# Changing a minibinder against a DUF5318 protein

The target is a DUF5318 domain-containing protein from Actinomycetes.

Target sequence: MRLQRQVVDYALQRKSRLAEVYSGRTGVAEVCDASPYLLRAAKFHGRPSATRCPICRKEQVTIVSWVFGEKLGQVSGSARTTEEILRLAVSQEEFSVHVVEVCRTCSWNHLVQSYVSGLPPRPRVRRSRKVAGGRVANNSAGGGSSQVDTAGGPEVLGNEGMEKYL

Starting binder: QDEEEEYLENALDFTLLLATRYRQGAREALRLFREFFRRYRGADPRYQEIFKRFYRRFRRILRRRRQ

Computed backbone of the complex, before any changes:
């Protein structure tokens, strides 16, 4: 089962969200807010499911899968079919997949699962040949774990670079 | 052209959905915004304007989350 790793299942969050709607604490309009872009992706790249829309109950939701990966180039950030994702999985370095359900009638939408796919990382050599230099280890090596991205040096276009640009 | 604008809007729109839907979504969304910023830096101003519009919405999401 190497094609899906680090699976996150959103079933509990979905159930909780629906409870908020059914109790009246959250309005239907707040959860039936699929954007025109998501609805178009559902129409052209979506696949059917057996799950009836939990809001309008008029149709079964459509499933759309989005892929993201630094090595995917212009594929990154696009909605892809199951077949396309499987082809990427056996040929590309690691990428993430986000699966969403969408009702094309009432615009209900919710995440279903997220996972990592693609070829497993290559084993590292005993010592990194190139990264042992230190240039790549400027500030990011010191604190890059799961912490907030602090943006590297001045020429690195992290969060600070984007803010100046905007 | 029109297809690339639509692609970029679709990608960024979904990125905002991630920012609002799950616990680590803001971190993932920021990483993706950086990826697209790098790819579209120096590109046609139309694409840069699309990026700015979505990034402003992302910043509003972050501000509302008060910590």
């Amino acid at each position: 089962m190497r094609l899906q790793r680090q699976v996150v299942d959103y079933a509990l969050q979905r159930k909780s969200r629906l409870a908020e709607v059914y109790s009246g604490r959250t309005g239907v309009a707040e959860v039936c807010d699929a954007s025109p872009y998501l609805l178009r992706a559902a129409k052209f790249h979506g696949r059917p499911s057996a799950t009836r829309c939990p809001i309008c109950r008029k149709e079964q939701v459509t499933i759309v899968s989005w892929v993201f990966g630094e090595k995917l180039g212009q594929v990154s950030g696009s909605a892809r079919t199951t077949e396309e994702i499987l082809r990427l999985a056996v040929s590309q370095e690691e990428f993430s997949v986000h699966v969403v359900e969408v009702c094309r009638t009432c615009s209900w939408n919710h995440l279903v699962q997220s996972y990592v796919s693609g070829l497993p990382p290559r084993p590292r050599v005993r010592r990194s040949r190139k990264v042992a230099g230190g240039r790549v280890a400027n500030n990011s090596a010191g604190g890059g774990s799961s912490q907030v991205d602090t943006a590297g040096g001045p020429e690195v276009l992290g969060n600070e670079g984007m803010e100046k640009y905007l | 052209q029109d297809e690339e604008e639509e692609y970029l809007e679709n990608a960024l729109d979904f990125t905002l959905l991630l920012a609002t839907r799950y616990r680590q979504g803001a971190r993932e969304a920021l990483r993706l915004f950086r990826e697209f910023f790098r790819r579209y830096r120096g590109a046609d101003p139309r694409y840069q304007e699309i990026f700015k519009r979505f990034y402003r919405r992302f910043r509003r999401i972050l501000r509302r989350r008060r910590q």

Every structure and outcome here is a computed prediction, and nothing has been measured.

## 1. Tyr7Arg + Arg21Gln + Glu28Arg

In the starting binder, our first reference, Tyr7 lies against target Gln74, Ser76 and Ser78. Binder Arg21 forms a salt bridge with target Asp33 near target Arg17, and Glu28 grazes target His98.

The mutant is predicted to be harmless but no better, so the reference stays. In a shifted pose, Arg7 loses most of tyrosine's contacts, Gln21 hydrogen-bonds to the backbone of target Leu111, and Arg28 rests on His98. Gains and losses may cancel.

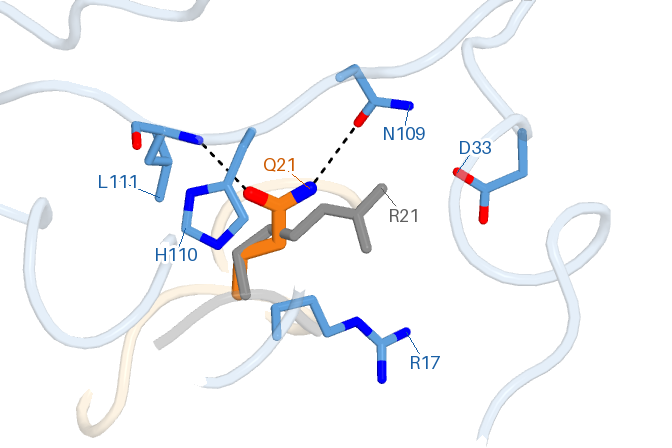
Arg21Gln, with the old side chain in gray, the new in orange, and target Arg17, Asp33, Asn109, His110 and Leu111 in blue. Throughout, dashed lines are the polar contacts of just the one model drawn; only those that persist from model to model count as bonds in the text.

## 2. Tyr7Phe + Ala11Lys + Arg41Lys

Binder Tyr7 hydrogen-bonds to the backbone of target Ser76, Ala11 sits against target Gly77, and Arg41 has no lasting contact.

This mutant is expected to be a far weaker binder. Phe7 disengages, while Lys11 reaches the target backbone at Gln74 and Ser76. Losing the hydroxyl may cost an anchor, and lysine may crowd a spot suited to alanine.

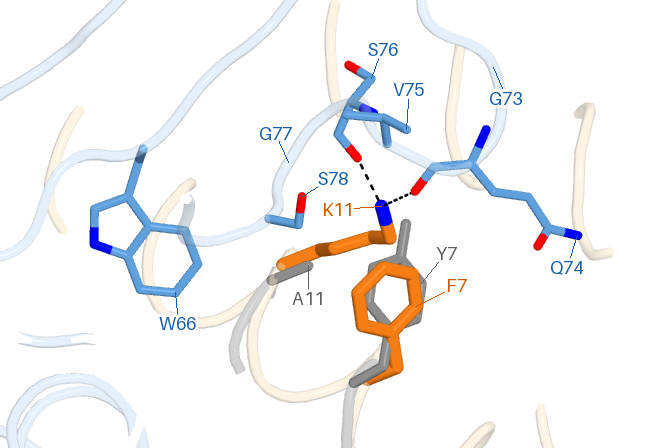
Ala11Lys and Tyr7Phe beside target Gln74, Ser76 and Gly77.

## 3. Arg27Lys + Arg41Trp + Lys52Phe

Neither binder arginine engages the target steadily, whereas Lys52 leans on target Tyr165 and Leu166.

A large drop in affinity is expected. Trp41 finds target Met162, which Phe52 only brushes, and the binder shifts, lifting its Leu17 and Arg21 off target Leu111. The new contact probably fails to repay those losses.

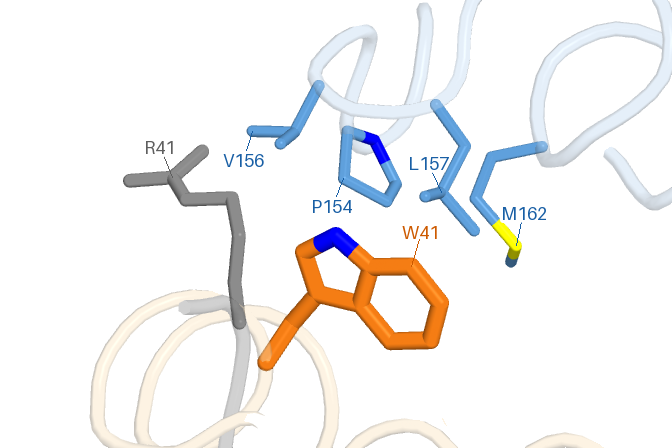
Arg41Trp with target Val156, Leu157 and Met162.

## 4. Leu17Ala + Arg41Asn

Binder Leu17 covers target Leu111, while Arg41 has no regular partner.

The pair is predicted to be very harmful, and the binder cannot be placed reliably. Lost hydrophobic packing at position 17 is a plausible cause, though the two changes are not separated.

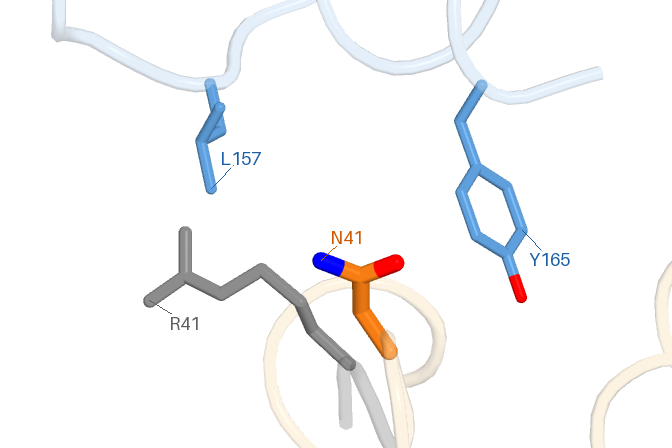
Arg41Asn overlaid on the reference pose, with target Leu157 and Tyr165.

## 5. Arg21Gln + Leu32His + Lys52Arg

Binder Arg21 pairs with target Asp33 but lies near the positive target Arg17. Leu32 touches target Phe68, and Lys52 touches target Tyr165 and Leu166.

These changes are expected to enhance affinity, and the mutant becomes the reference. Gln21 hydrogen-bonds to target Asn109 and the Leu111 backbone. His32 keeps the Phe68 contact and adds a hydrogen bond to target His98, while Arg52 bonds to the Tyr165 backbone. Added hydrogen bonds and less charge repulsion may explain the gain, but no single change can claim it.

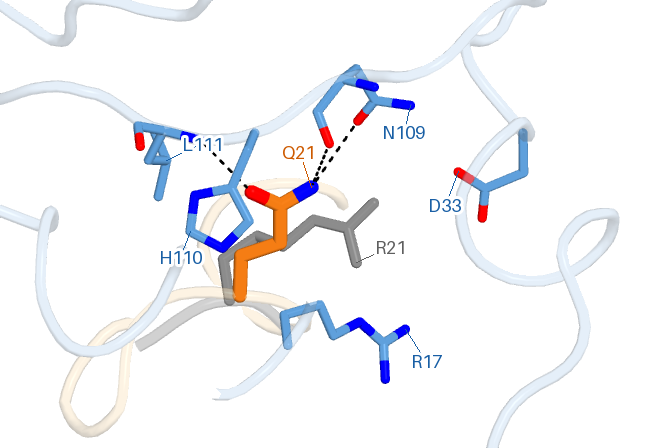
Arg21Gln among target Arg17, Asp33, Asn109 and Leu111.

## 6. Phe14Leu + Leu30Phe

Binder Phe14 nestles among target Trp66, Phe68, His98 and Val100. Leu30 only skims target Glu155 and Met162.

The changes are expected to hurt badly, and no dependable pose emerges. Leucine probably cannot fill this largely aromatic site as a broad, flat ring does, although Phe30 may also contribute.

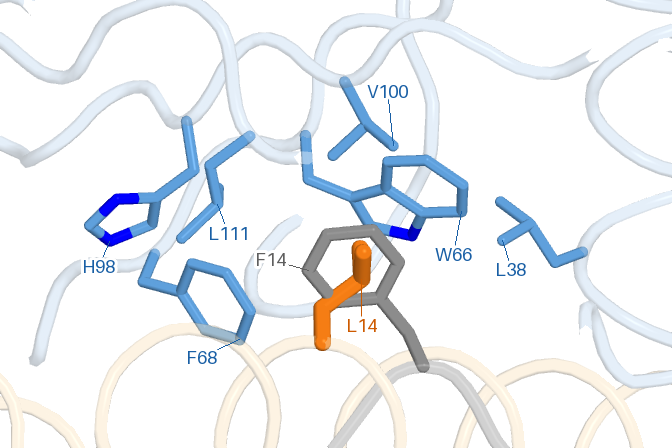
Phe14Leu with target Trp66, Phe68, His98 and Val100.

## 7. Tyr22Leu + Tyr55Phe

Tyr22, in a binder loop, touches target Tyr10. Tyr55, on the third helix, meets target Met162 and Leu166.

A weaker binder is expected. Both replacements still pack, Leu22 on target Tyr10 and Leu111, and Phe55 on target Gly161, Met162 and Tyr165. However, the pose moves and binder Phe37 leaves Met162, which may outweigh the local gains.

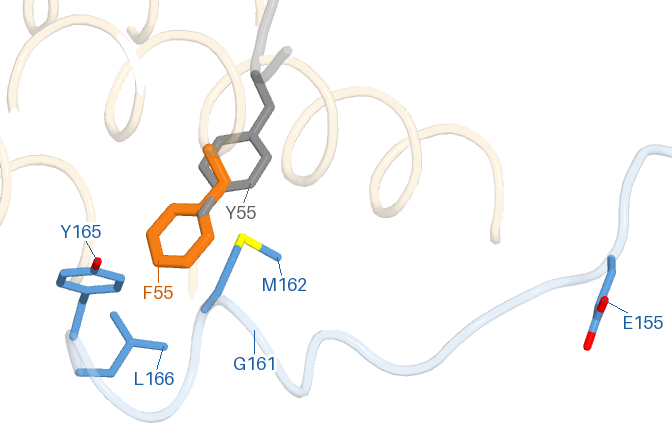
Tyr55Phe near target Gly161, Met162, Tyr165 and Leu166.

## 8. Phe14Ile + Leu18Thr

Binder Phe14 occupies the target's aromatic site, and Leu18, one helical turn along, contacts target His98 and Leu111.

Affinity is expected to fall sharply. In a shifted pose, Ile14 retains only target Trp66 and Phe68, and Thr18 only His98. As with mutant 6, smaller side chains seem to leave this surface poorly covered.

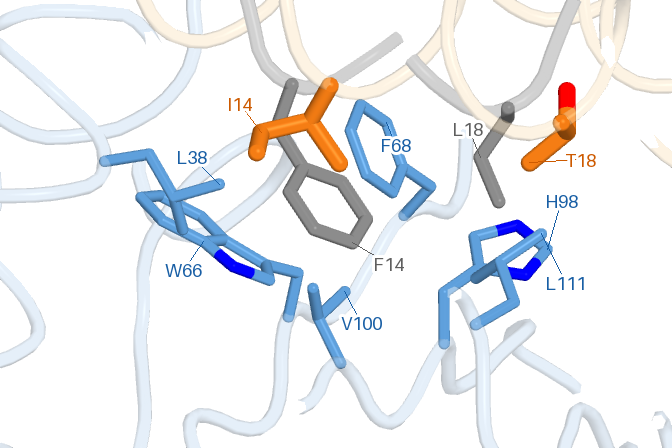
Phe14Ile and Leu18Thr facing target Trp66, Phe68, His98 and Leu111.

## 9. Tyr22Ser + Arg66Asp

Binder Tyr22 rests on target Tyr10, and Arg66, near the binder's end, makes no stable contact.

The pair is predicted to be helpful and is carried into the new reference. Ser22 just grazes target Tyr10 and Gln13, and Asp66 stays free. The pose adjusts, and binder Gln21 loses its hydrogen bond to target Asn109. These contacts do not explain the improvement.

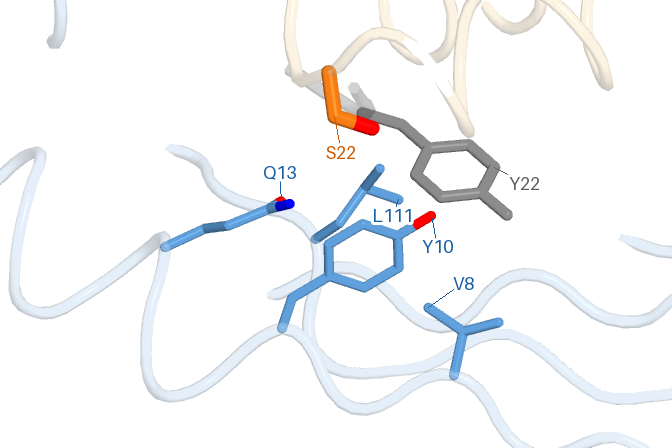
Tyr22Ser beside target Tyr10, Gln13 and Leu111.

## 10. Tyr7Phe + Leu18Lys + Glu28Ile

Binder Tyr7 bonds to the backbone of target Ser76. Leu18 and Glu28 both touch target His98, and Leu18 also meets target Leu111.

This combination is expected to reduce affinity greatly, with no trustworthy pose to inspect. Burying a lysine charge is likely costly, and phenylalanine again lacks tyrosine's hydrogen-bonding hydroxyl.

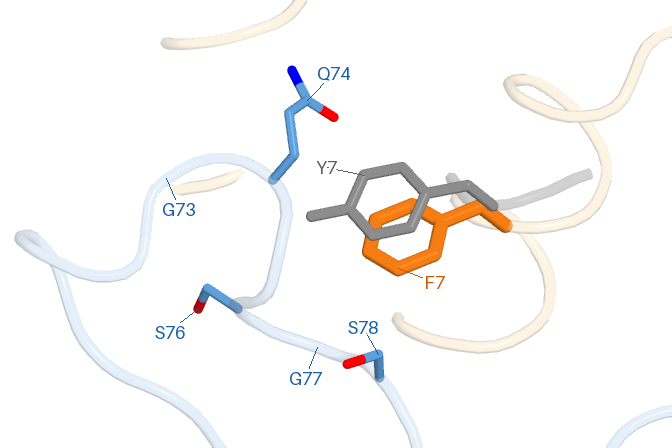
Tyr7Phe with target Gln74, Ser76 and Ser78.

## 11. Glu6Ser + Arg34Leu + Glu35Lys

Binder Glu6 forms a salt bridge with target Arg40, and Arg34 has no steady partner. Glu35 lies against target Gly69 and Glu70 and hydrogen-bonds to target Ser76.

The mutant is predicted to be harmful. As the binder shifts, Leu34 gains target Met162, but Ser6 loses the salt bridge and Lys35 keeps only its packing on Glu70. The lost polar links may matter more than the added hydrophobic contact.

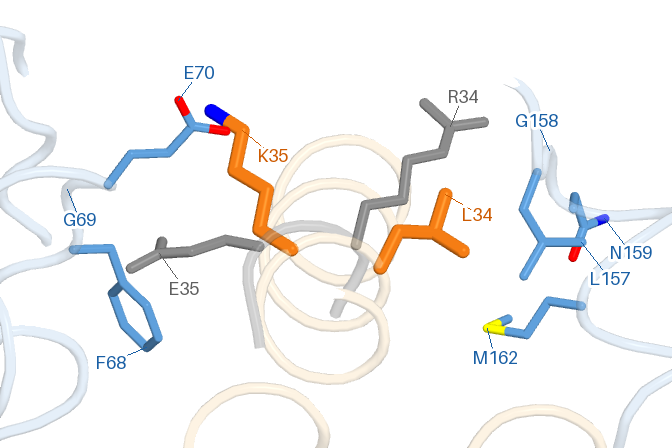
Arg34Leu and Glu35Lys with target Gly69, Glu70 and Met162.

## 12. Ala11His + Glu35Gln + Phe37Tyr

Binder Ala11 abuts target Gly77, Glu35 bonds to target Ser76, and Phe37 lies on target Leu157, Gly158 and Met162.

A much weaker binder is expected. His11 hydrogen-bonds to the Ser76 and Gly77 backbone, and Tyr37 to target Glu163, while Gln35 only packs on target Glu70. The pose moves, separating binder Leu17 from target Leu111. As in mutant 2, bulk at position 11 may disturb the fit despite new hydrogen bonds.

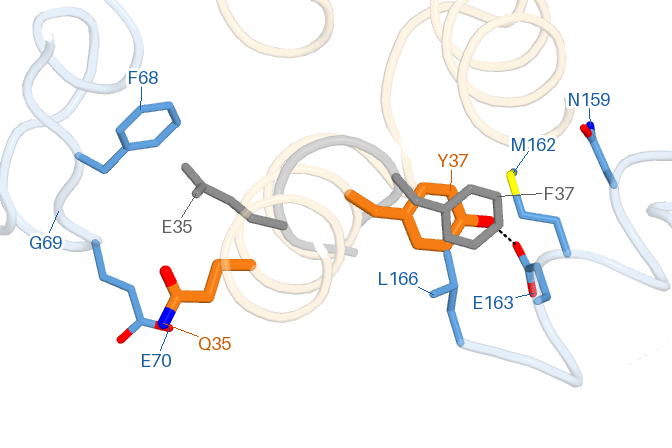
Phe37Tyr and Glu35Gln near target Glu70, Met162, Glu163 and Leu166.

## 13. Leu17Trp + Arg56Gln

Binder Leu17 contacts target Leu111, and Arg56 has no persistent contact.

Little change in affinity is expected, so the reference stands. Trp17 spreads across target Leu38, Val100, His110 and Leu111 and hydrogen-bonds to target Asn109. The site apparently accepts a larger side chain with some repositioning, but extra contacts need not bring a gain.

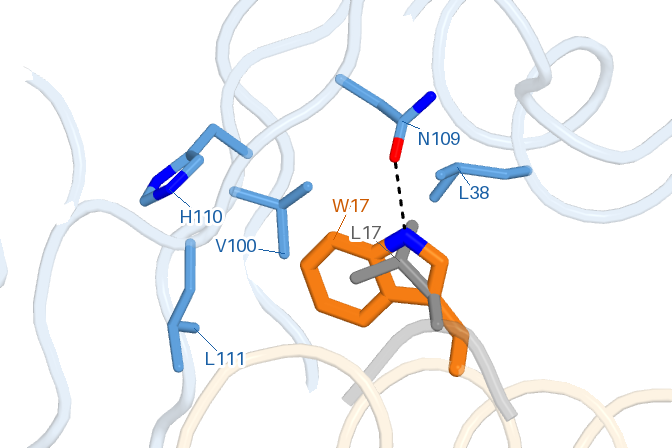
Leu17Trp among target Leu38, Val100, Asn109, His110 and Leu111.

## 14. Glu9Tyr + Arg39Leu + Arg59Asp

Binder Glu9 hydrogen-bonds to target Tyr37, and Arg39 to the backbone of target Gly73. Arg59 has no fixed partner.

Together the changes are expected to hurt. Tyr9 packs on Tyr37 without the hydrogen bond, and neither Leu39 nor Asp59 holds the target. The pose shifts, and binder Glu35 loses its bond to target Ser76. This thinner polar network is a likely cause.

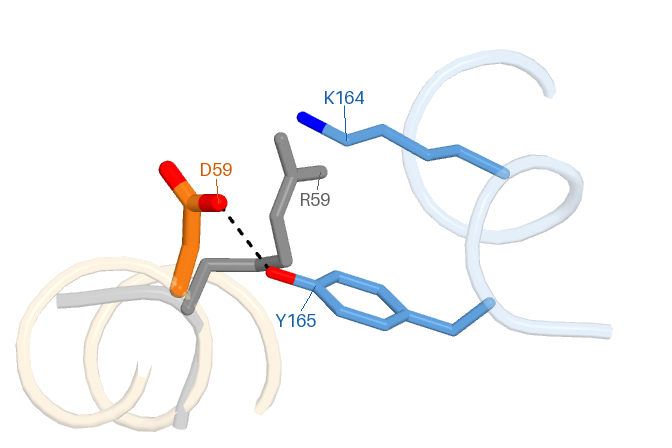
Arg59Asp, with the reference overlaid on the mutant's pose, near target Lys164 and Tyr165.

## 15. Tyr7Asp + Gln21Leu + Arg41Ser

Binder Tyr7 and Gln21 hydrogen-bond to the target backbone at Ser76 and Leu111, respectively. Arg41 remains unengaged.

This set is predicted to be severely harmful. The binder adopts a different pose, with Leu21 against target Tyr37, Leu38 and Trp66, and Asp7 near the like-charged target Glu70. Removing anchors at both ends of the first helix may undo its alignment.

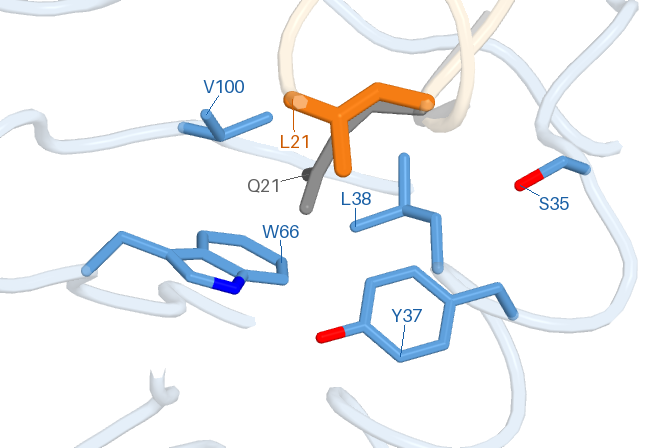
Gln21Leu, with the reference overlaid on the mutant's pose, beside target Ser35, Tyr37, Leu38 and Trp66.

## 16. Asn10Met + Thr15Ile

Binder Asn10 touches target Tyr37 and Trp66, and Thr15 touches target Phe68.

The pair is predicted to be harmless, without a gain, and is not kept. Met10 retains Tyr37 and Ile15 retains Phe68, suggesting that these positions accept either polar or nonpolar side chains.

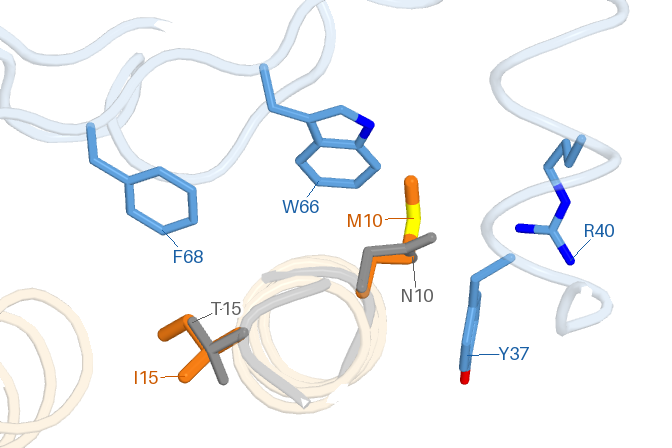
Asn10Met and Thr15Ile with target Tyr37, Trp66 and Phe68.

## 17. Glu28Pro + Glu35Gln

Binder Glu28 rests on target His98, while Glu35 contacts target Gly69, Glu70 and Ser76.

Expected affinity is about the same, and the reference is retained. Pro28 scarcely reaches His98 and Gln35 keeps only Glu70, but binder Gln21 regains hydrogen bonding to target Asn109 as the pose shifts. The glutamates' contacts may be dispensable, or their loss offset.

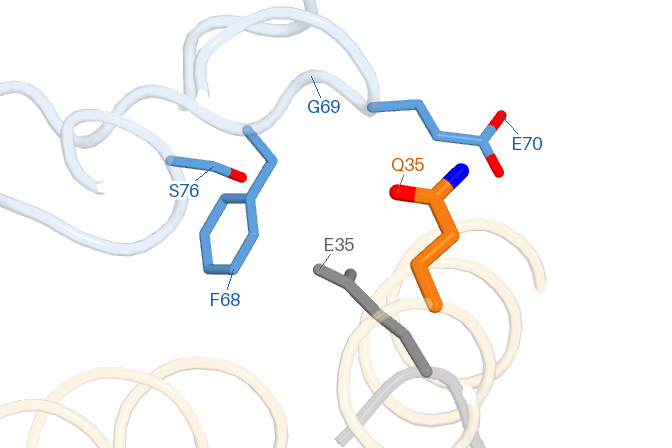
Glu35Gln beside target Gly69, Glu70 and Ser76.

## The resulting design

The best design is mutant 9, which carries Arg21Gln + Tyr22Ser + Leu32His + Lys52Arg + Arg66Asp. It is expected to be a far stronger binder than the start, and its interface is predicted with confidence.

Final sequence: QDEEEEYLENALDFTLLLATQSRQGAREALRHFREFFRRYRGADPRYQEIFRRFYRRFRRILRRRDQ

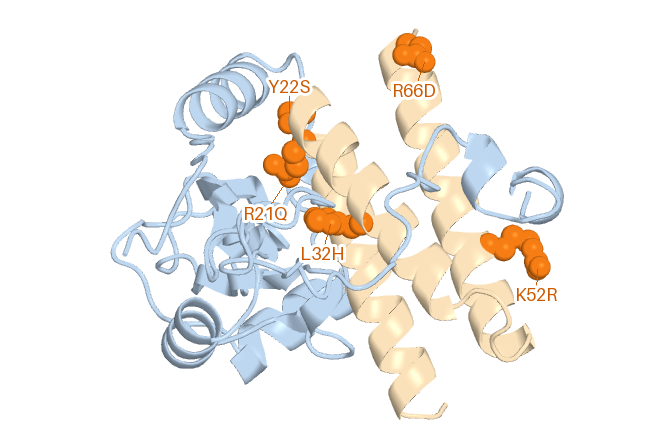
The final complex, with the target in pale blue, the binder in pale orange and the changed side chains as orange spheres.

## What this target wants

The predictions favor a hydrophobic center on the binder's first helix: aromatic Phe14 against target Trp66, Phe68, His98 and Val100, with Leu17 and Leu18 covering target Leu111. Position 17 also tolerates tryptophan.

Around that center, they favor well-placed polar groups. Binder Tyr7, Gln21 and Arg39 hydrogen-bond to the target backbone, His32 bonds to target His98, and Glu6 and Glu9 engage target Arg40 and Tyr37. Binder Phe37 and Tyr55 add aromatic packing on target Met162, and a small serine suffices at position 22.

The predictions argue against shrinking binder residues 14 or 17, making 18 polar or charged, enlarging Ala11, and stripping several polar links at once. Because every mutant combines changes, each of these preferences remains an inference.